The surface we are looking at belongs to the enterocin A immunity protein, from Bacillales. It is mostly helical, with a small hydrophobic patch beside a polar stretch rich in arginine and lysine. The binder covering it was an antibody Fv.

The target sequence: MSAKNKLKIDEQKVLNDIYDLVLDPNTLEQERNVLLSCKNSIEKGGNLFFCIRQLQKDLRPFAIKLELSTKVSKYYVEISNYKTFDRRFSIGFFW

The starting design: VH: EVQLVESGGGLVQPGGSLRLSCAASGFSLNVFRIHWVRQAPGKGLEWVASILPLIGSTSYADSVKGRFTISADTSKNTAYLQMNSLRAEDTAVYYCARDGNEGDYYDDDANRYYWGQGTLVTVSS VL: DIQMTQSPSSLSASVGDRVTITCRASQSIDDEGLAWYQQKPGKAPKLLIYSADDLVSGVPSRFSGSRSGTDFTLTISSLQPEDFATYYCQQDEDYDVYTFGQGTKVELK

This is the structural model for those sequences.
Amino acid sequence: MSAKNKLKIDEQKVLNDIYDLVLDPNTLEQERNVLLSCKNSIEKGGNLFFCIRQLQKDLRPFAIKLELSTKVSKYYVEISNYKTFDRRFSIGFFW
Amino acid sequence: EVQLVESGGGLVQPGGSLRLSCAASGFSLNVFRIHWVRQAPGKGLEWVASILPLIGSTSYADSVKGRFTISADTSKNTAYLQMNSLRAEDTAVYYCARDGNEGDYYDDDANRYYWGQGTLVTVSS
Amino acid sequence: DIQMTQSPSSLSASVGDRVTITCRASQSIDDEGLAWYQQKPGKAPKLLIYSADDLVSGVPSRFSGSRSGTDFTLTISSLQPEDFATYYCQQDEDYDVYTFGQGTKVELK
Repeated sequence: MSAKNKLKIDEQKVLNDIYDLVLDPNTLEQERNVLLSCKNSIEKGGNLFFCIRQLQKDLRPFAIKLELSTKVSKYYVEISNYKTFDRRFSIGFFW
Repeated sequence: EVQLVESGGGLVQPGGSLRLSCAASGFSLNVFRIHWVRQAPGKGLEWVASILPLIGSTSYADSVKGRFTISADTSKNTAYLQMNSLRAEDTAVYYCARDGNEGDYYDDDANRYYWGQGTLVTVSS
Repeated sequence: DIQMTQSPSSLSASVGDRVTITCRASQSIDDEGLAWYQQKPGKAPKLLIYSADDLVSGVPSRFSGSRSGTDFTLTISSLQPEDFATYYCQQDEDYDVYTFGQGTKVELK
């Protein structure tokens, strides 16, 4: 049995990462809005994995145009690697 | 409908230069890591270089550092390999390939590792 | 640099045989960085296995991957005519260096 995930999702780590990005002066206004929306959803008890996937989805239009700030670009890559097959756990999308 | 099409191969003398192109369609090249991999006639696969345009990350095999440069053009959705100071041992079919680890959680397996058909570079006097 | 040493370099087998190919890493690596490819003459390589033991969708279930220490193994449980090809392992998790094994040619006996 091999390890299939490079990164484990930890709610407190995610909240801290988002907080740091929101406070960074180089973070763009449109990025800040999306990051805060994700943070608020997690704090209101949203499913952590789905909140992260929504954040990725909201950032993707800017990512494909290379319009993300440097730190948010690196964070986009990091959260994309949270995609363990684990969804796989069939929790599925209906969510 | 994801495709990668290499072009720009040909015959070149030792010490010469050549630029290869990898035209991507069906996806944005900017959010995926793109590789160049080569295969000398009758030999195995050798990784050459990679780029992830989103974060400006590039990497090179030791055998090509200082001679080859990988780049991408957002407006053309195309990656390039500029090859300078070419040597006989650079003779190979050059493939471009997309790494599937970035950017699209909706389709975990279907976006993993697409390869082009390859373009032949011959370095000979 | 991490070296990936494949064995055997070639083998002859009959349809229906169980085939095992080993790739040894020169130092410990994570499973996520290990992939297996199949290549037929004149064609680009095709990914079979990623993360050491994860089968790509659409690849027949007779293919499997496993690990024991620094040895990674590709197994074909019952060789089919379309499986005669050259197989490569690749370490692809190392952002500094990416490395292929030397290849194993599987030929009809």

The structures and binding effects that follow may be plausible, but all were computed and none measured. Binder residues carry HC or LC for the heavy or light chain, numbered sequentially along each, and residues without a prefix are the target's. Each variant was made from the best design so far, which I'll call the template.

We began with HC E102N + LC D53S. The glutamate, in CDR-H3, grazed V77, S80 and N81, and the aspartate, in CDR-L2, grazed K4. With these changes, the predicted interaction was undisturbed. The binder shifted, HC N102 made a backbone hydrogen bond to Q56, and LC S53 had no lasting contact. Apparently neither acid had contributed much. The template stayed.

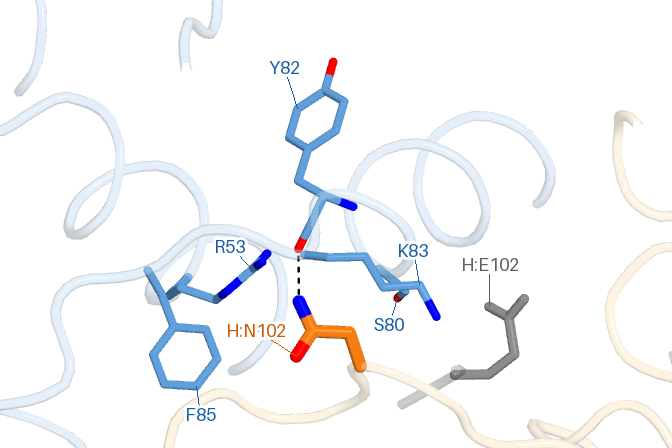
HC E102N near target R53, S80 and K83, with the old binder laid onto the new pose, the old side chain gray, the new one orange and target residues blue. Throughout, dashed lines are the polar contacts of just the one model drawn; the discussion ignores those that don't recur across predictions.

Next came HC L54M + HC Y106L + LC S51I. The leucine, in CDR-H2, sat against A63, S73 and Y76, the CDR-H3 tyrosine against F93, and the CDR-L2 serine had no regular partner. Where these changes were made, predicted affinity slipped. In an altered pose, HC M54 met Y76 and V77, HC L106 met K57, and LC I51 remained free. Losing the fit at A63 or the aromatic pairing with F93 could explain it.

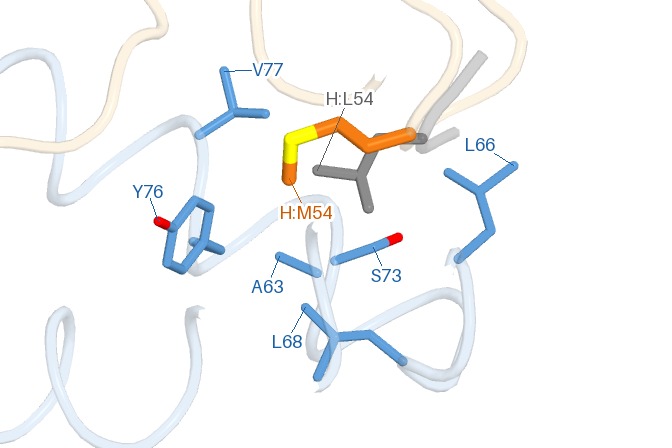
HC L54M among target A63, S73, Y76 and V77.

In HC S28L + HC L54T + HC G103N, the CDR-H1 serine had rested on I64, the leucine on A63, S73 and Y76, and the CDR-H3 glycine had skimmed Q56 and S80. This combination probably impaired binding severely, going by the prediction. No reliable pose emerged, so I have no new contacts to describe. Threonine may have been too small and polar, or the enlarged residues may have crowded the interface.

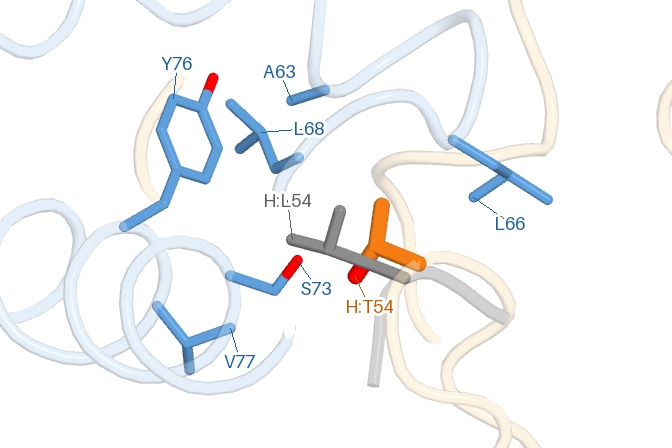
HC L54T laid onto the earlier pose, near target A63, S73 and Y76.

HC D104N + HC Y105W altered neighbours in CDR-H3, an aspartate that brushed Q56 and a tyrosine that leaned on R53. If both were introduced, binding was expected to weaken greatly. The binder could not be placed with confidence, so blaming the lost charge or the bulkier ring would be conjecture.

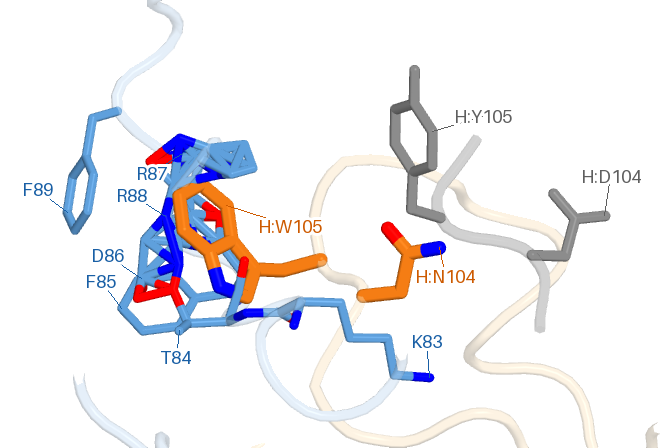
HC D104N + HC Y105W laid onto the earlier pose, near target K83, F85 and R87.

Then came HC L54I + LC E32Q + LC D53S. The leucine lay on A63, S73 and Y76, while the CDR-L1 glutamate just reached N5 and K6, and the aspartate K4. Under these changes, the modelled interaction held about level. The pose moved, and HC I54 kept A63 and Y76 but lost S73. LC Q32 settled against N5 and K6, hydrogen bonding to the latter's backbone, LC S53 was free, and HC D104 picked up R60. Gains and losses may have cancelled.

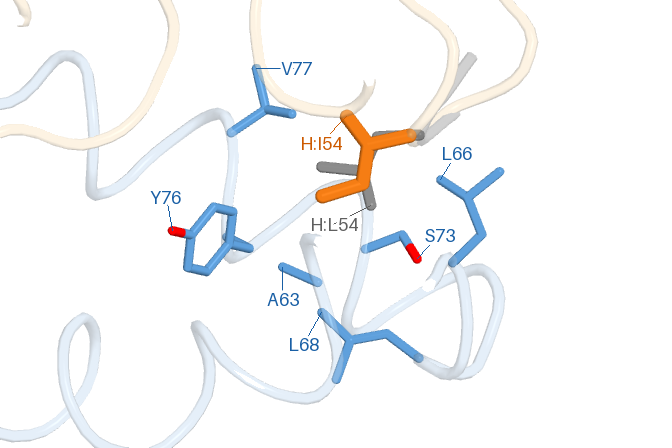
HC L54I beside target A63, S73 and Y76.

Still on the starting template, we had HC V31I + HC E102N + HC Y106D. The CDR-H1 valine touched A63 and I64, the glutamate grazed V77, S80 and N81, and the tyrosine lay against F93. Where these changes were made, predicted affinity climbed, and this variant became the template. In the new pose HC D106 formed salt bridges with R53 and K57, and HC D104 lay against R60. HC I31 kept the valine's partners, while HC N102 touched only lightly. Acid meeting a basic surface seems the likeliest reason, though the aspartate was never tested alone.

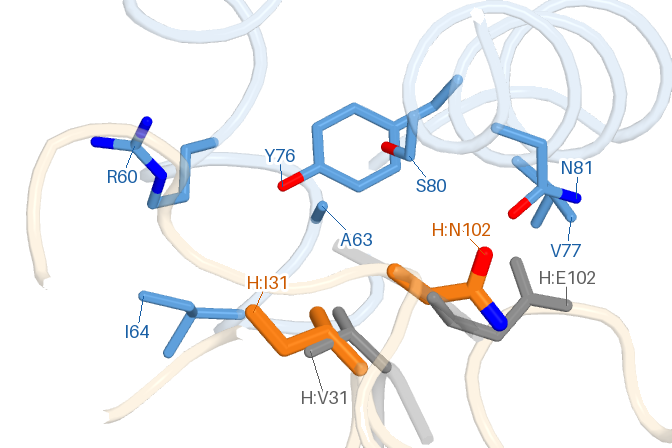
HC V31I + HC E102N with target A63, I64, Y76, V77, S80 and N81.

HC G103D + HC Y105D replaced a glycine that now made a backbone hydrogen bond to Q56 and a tyrosine resting on R53 and Q56. According to the prediction, the pair probably made no difference to binding. The binder resettled, both aspartates formed salt bridges with R60, HC D103 hydrogen bonded to Q56 and Y76, and HC D105 also paired with K57. LC D54 paired with K4, but HC D104 lost its packing against R60. Perhaps the new acids largely traded one interaction for another.

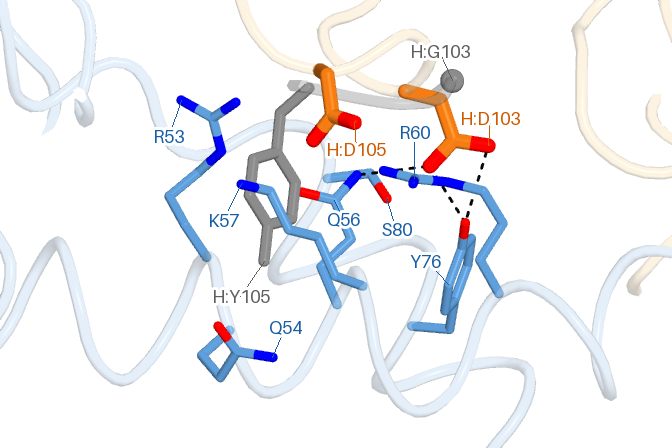
HC G103D + HC Y105D among target R53, Q56, K57, R60 and Y76.

HC L54I + HC N102E exchanged the leucine on A63, S73 and Y76, and the asparagine that skimmed Y76, V77, S80 and N81. If these went in, binding was predicted to weaken. With the binder displaced, HC I54 swapped S73 for L66, and HC E102 lay against K83. Both residues had appeared in designs that matched the start or in the start itself, so the cost may depend on context. The contacts don't settle it.

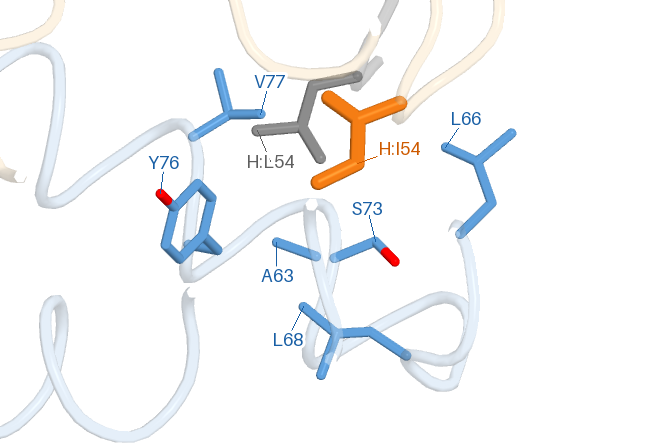
HC L54I with target A63, L66, S73 and Y76.

In HC I55E + LC D53Q, the CDR-H2 isoleucine had covered S73, K74 and V77, while the aspartate had no consistent contact. Due to these changes, the predicted interaction was undermined. HC E55 retained only V77, and LC Q53 found no partner. HC L54 gained V77 and LC Y95 hydrogen bonded to N81, but HC D104 no longer lay against R60. A carboxylate was plausibly a poor substitute for hydrocarbon here, even with a lysine nearby.

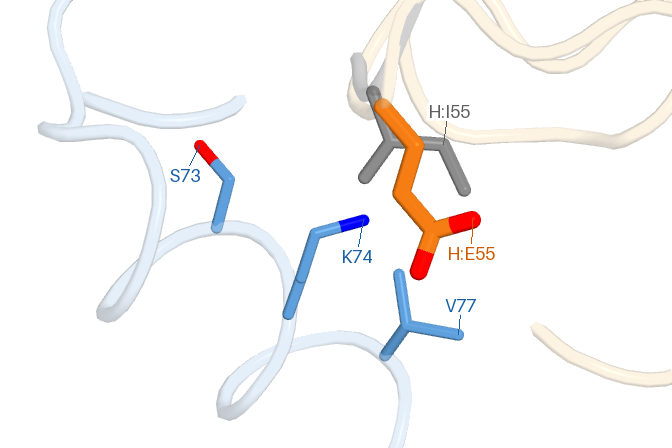
HC I55E facing target S73, K74 and V77.

HC I31W + HC L54Y put aromatics in place of the isoleucine on A63 and I64 and the leucine on A63, S73 and Y76. Together they probably impaired binding badly, as modelled. No dependable pose remained. My inference is that large rings could not both fit around A63.

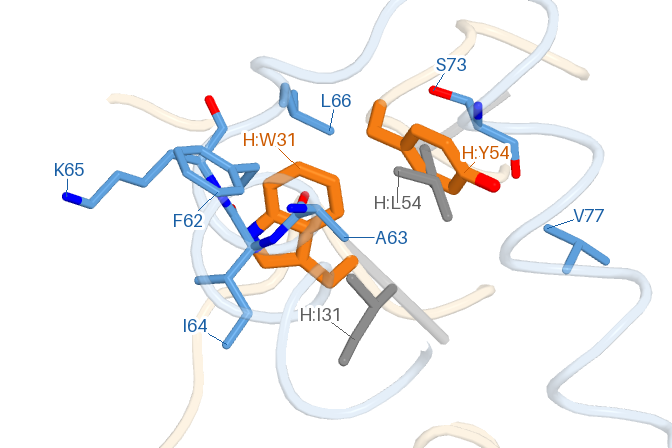
HC I31W + HC L54Y laid onto the earlier pose, near target A63, I64, L66 and S73.

Now consider HC I55L + HC Y105F + HC D106G. The isoleucine covered S73, K74 and V77, the tyrosine met R53 and Q56, and the aspartate paired with R53 and K57. If all three were introduced, binding was expected to fall sharply. HC L55 lost S73, HC F105 merely brushed R53 and K57, and HC G106 held nothing. The shifted binder also lifted framework residue HC T74 off L66. The missing salt bridges are the obvious suspect, but contact loosened at every changed position.

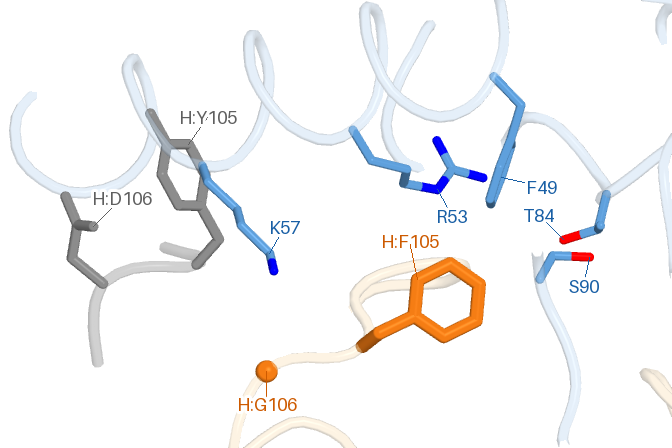
HC Y105F + HC D106G near target R53 and K57, with the old binder laid onto the new pose.

HC S28G + LC G33R involved the serine on I64 and a CDR-L1 glycine that scarcely reached K4. Due to this pair, the computed interaction was weakened. HC G28 let go of I64, and in the altered pose LC R33 grazed K83 while LC D30 settled against it. Lost packing, a floppier loop or positive charge near a lysine could each have contributed.

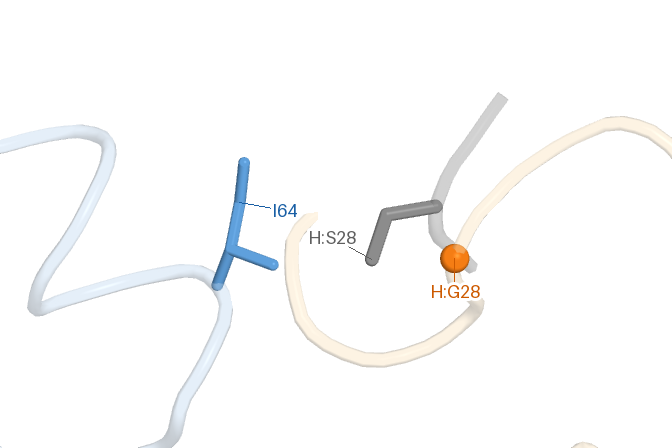
HC S28G next to target I64.

HC G103D + HC Y105D + LC V56Q revisited the glycine bonded to Q56 and the tyrosine on R53 and Q56, along with a CDR-L2 valine that had no stable contact. Where these changes were made, predicted affinity was preserved. HC D103 lay against R53 and Q56 and paired with R60, HC D105 only skimmed R87, and LC Q56 stayed free. The pose shifted and HC D104 again lost its packing on R60, suggesting that the acids competed for that arginine.

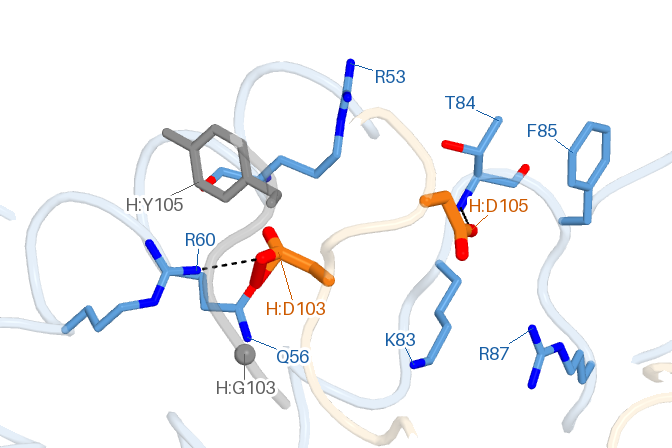
HC G103D + HC Y105D near target R53, Q56, R60 and R87, with the old binder laid onto the new pose.

Next was HC N30S + HC L54I + HC D104L. The CDR-H1 asparagine hydrogen bonded to the backbone of I64 and touched L66, the leucine lay on A63, S73 and Y76, and the aspartate formed a salt bridge with R60. The prediction was that this set probably harmed binding greatly, and it gave no trustworthy pose. Leucine cannot form that salt bridge and serine may be too short for the hydrogen bond, so separate anchors may have failed together.

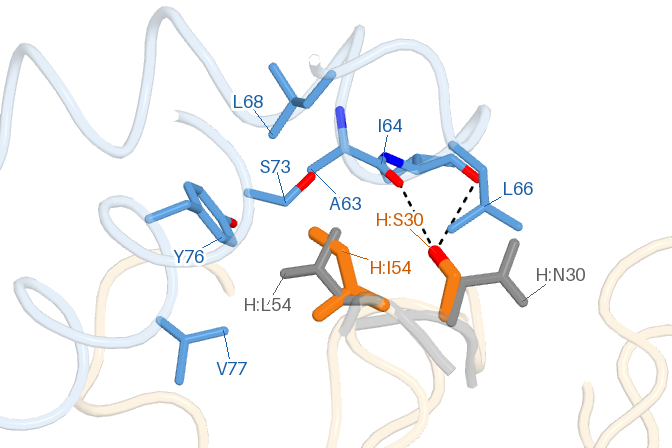
HC N30S + HC L54I with target A63, I64, L66 and Y76.

HC Y105K + LC D54Y replaced the tyrosine on R53 and Q56 and a CDR-L2 aspartate with no regular partner. If these were introduced, binding was predicted to improve, and this variant became the template. As the pose adjusted, HC K105 lay along R53, Q56 and S80, with a backbone hydrogen bond to R53 and a hydrogen bond to the backbone of S80. LC Y54 rested against R87. Lysine may seem odd on a basic surface, but its long chain can pack while its amine reaches a carbonyl, and tyrosine rings sit well against arginine. Either change, or both, could have been responsible.

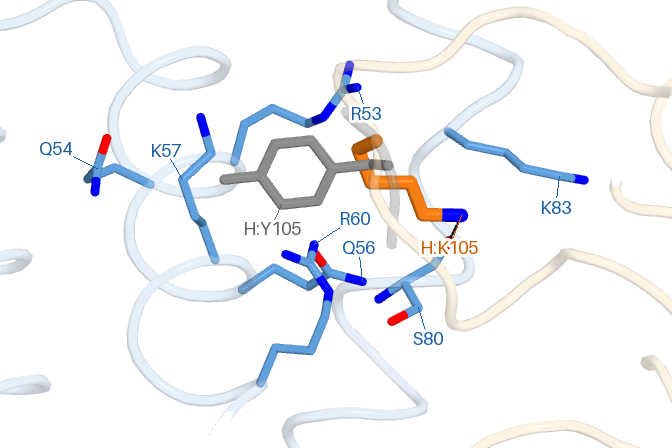
HC Y105K among target R53, Q56 and S80.

From there came HC R33Y + HC G103D + HC K105D. The CDR-H1 arginine had no lasting contact, the glycine bonded to Q56, and the lysine engaged R53, Q56 and S80. Due to these changes, the modelled interaction was undermined. HC Y33 stayed free and HC D103 hydrogen bonded to Q56, but HC D105 only grazed K57 and R60. In the shifted pose, HC N102 lost a backbone hydrogen bond to Y76 and HC D106 its salt bridge with K57. The same aspartates had been tolerated earlier, so giving up the lysine may have mattered, though HC R33Y could also have acted indirectly.

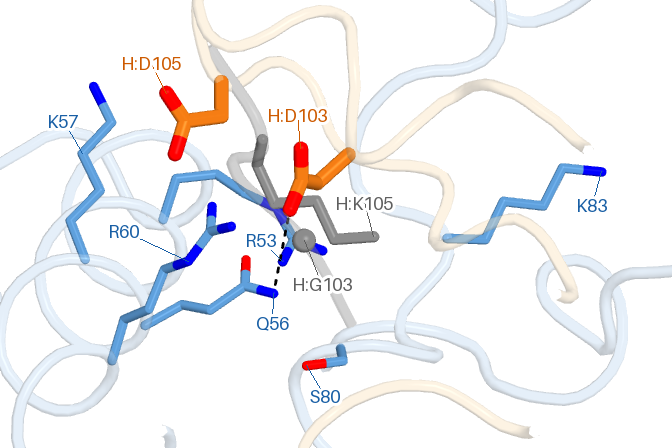
HC G103D + HC K105D with target R53, Q56, K57, R60 and S80.

The best design overall therefore carried HC V31I + HC E102N + HC Y105K + HC Y106D + LC D54Y. It was predicted to bind far better than the start, with moderate confidence in its modelled interface.

Its sequence: VH: EVQLVESGGGLVQPGGSLRLSCAASGFSLNIFRIHWVRQAPGKGLEWVASILPLIGSTSYADSVKGRFTISADTSKNTAYLQMNSLRAEDTAVYYCARDGNNGDKDDDDANRYYWGQGTLVTVSS VL: DIQMTQSPSSLSASVGDRVTITCRASQSIDDEGLAWYQQKPGKAPKLLIYSADYLVSGVPSRFSGSRSGTDFTLTISSLQPEDFATYYCQQDEDYDVYTFGQGTKVELK

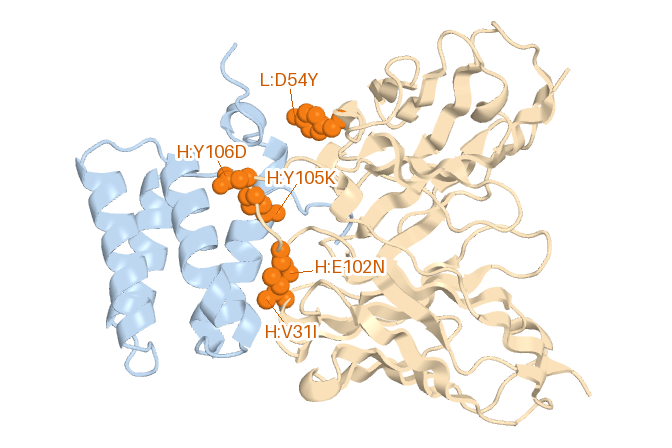
The whole final complex, with the target pale blue, the binder pale orange and side chains that differ from the start as orange spheres.

So what did this target want? On the hydrophobic patch, the predictions favoured medium aliphatic side chains: HC I31 on A63 and I64, HC L54 on A63, S73 and Y76, and HC I55 on S73, K74 and V77, with HC N30 bonding to the I64 backbone alongside. On the basic stretch, they favoured acids at HC 104 and HC 106, facing R60 and K57, with a lysine between them reaching S80 and backbone hydrogen bonds from HC N102 and HC G103 to Q56. A tyrosine at LC 54 added contact with R87.

Since changes always came in groups, the warnings are tentative. The predictions went against designs with large aromatics or polar replacements on the hydrophobic patch, and against those that shortened HC S28 or HC N30 or removed either salt-bridging aspartate. Further acids at HC 103 and HC 105 brought no predicted gain, so where a charge sat seemed to matter more than how much charge the loop carried.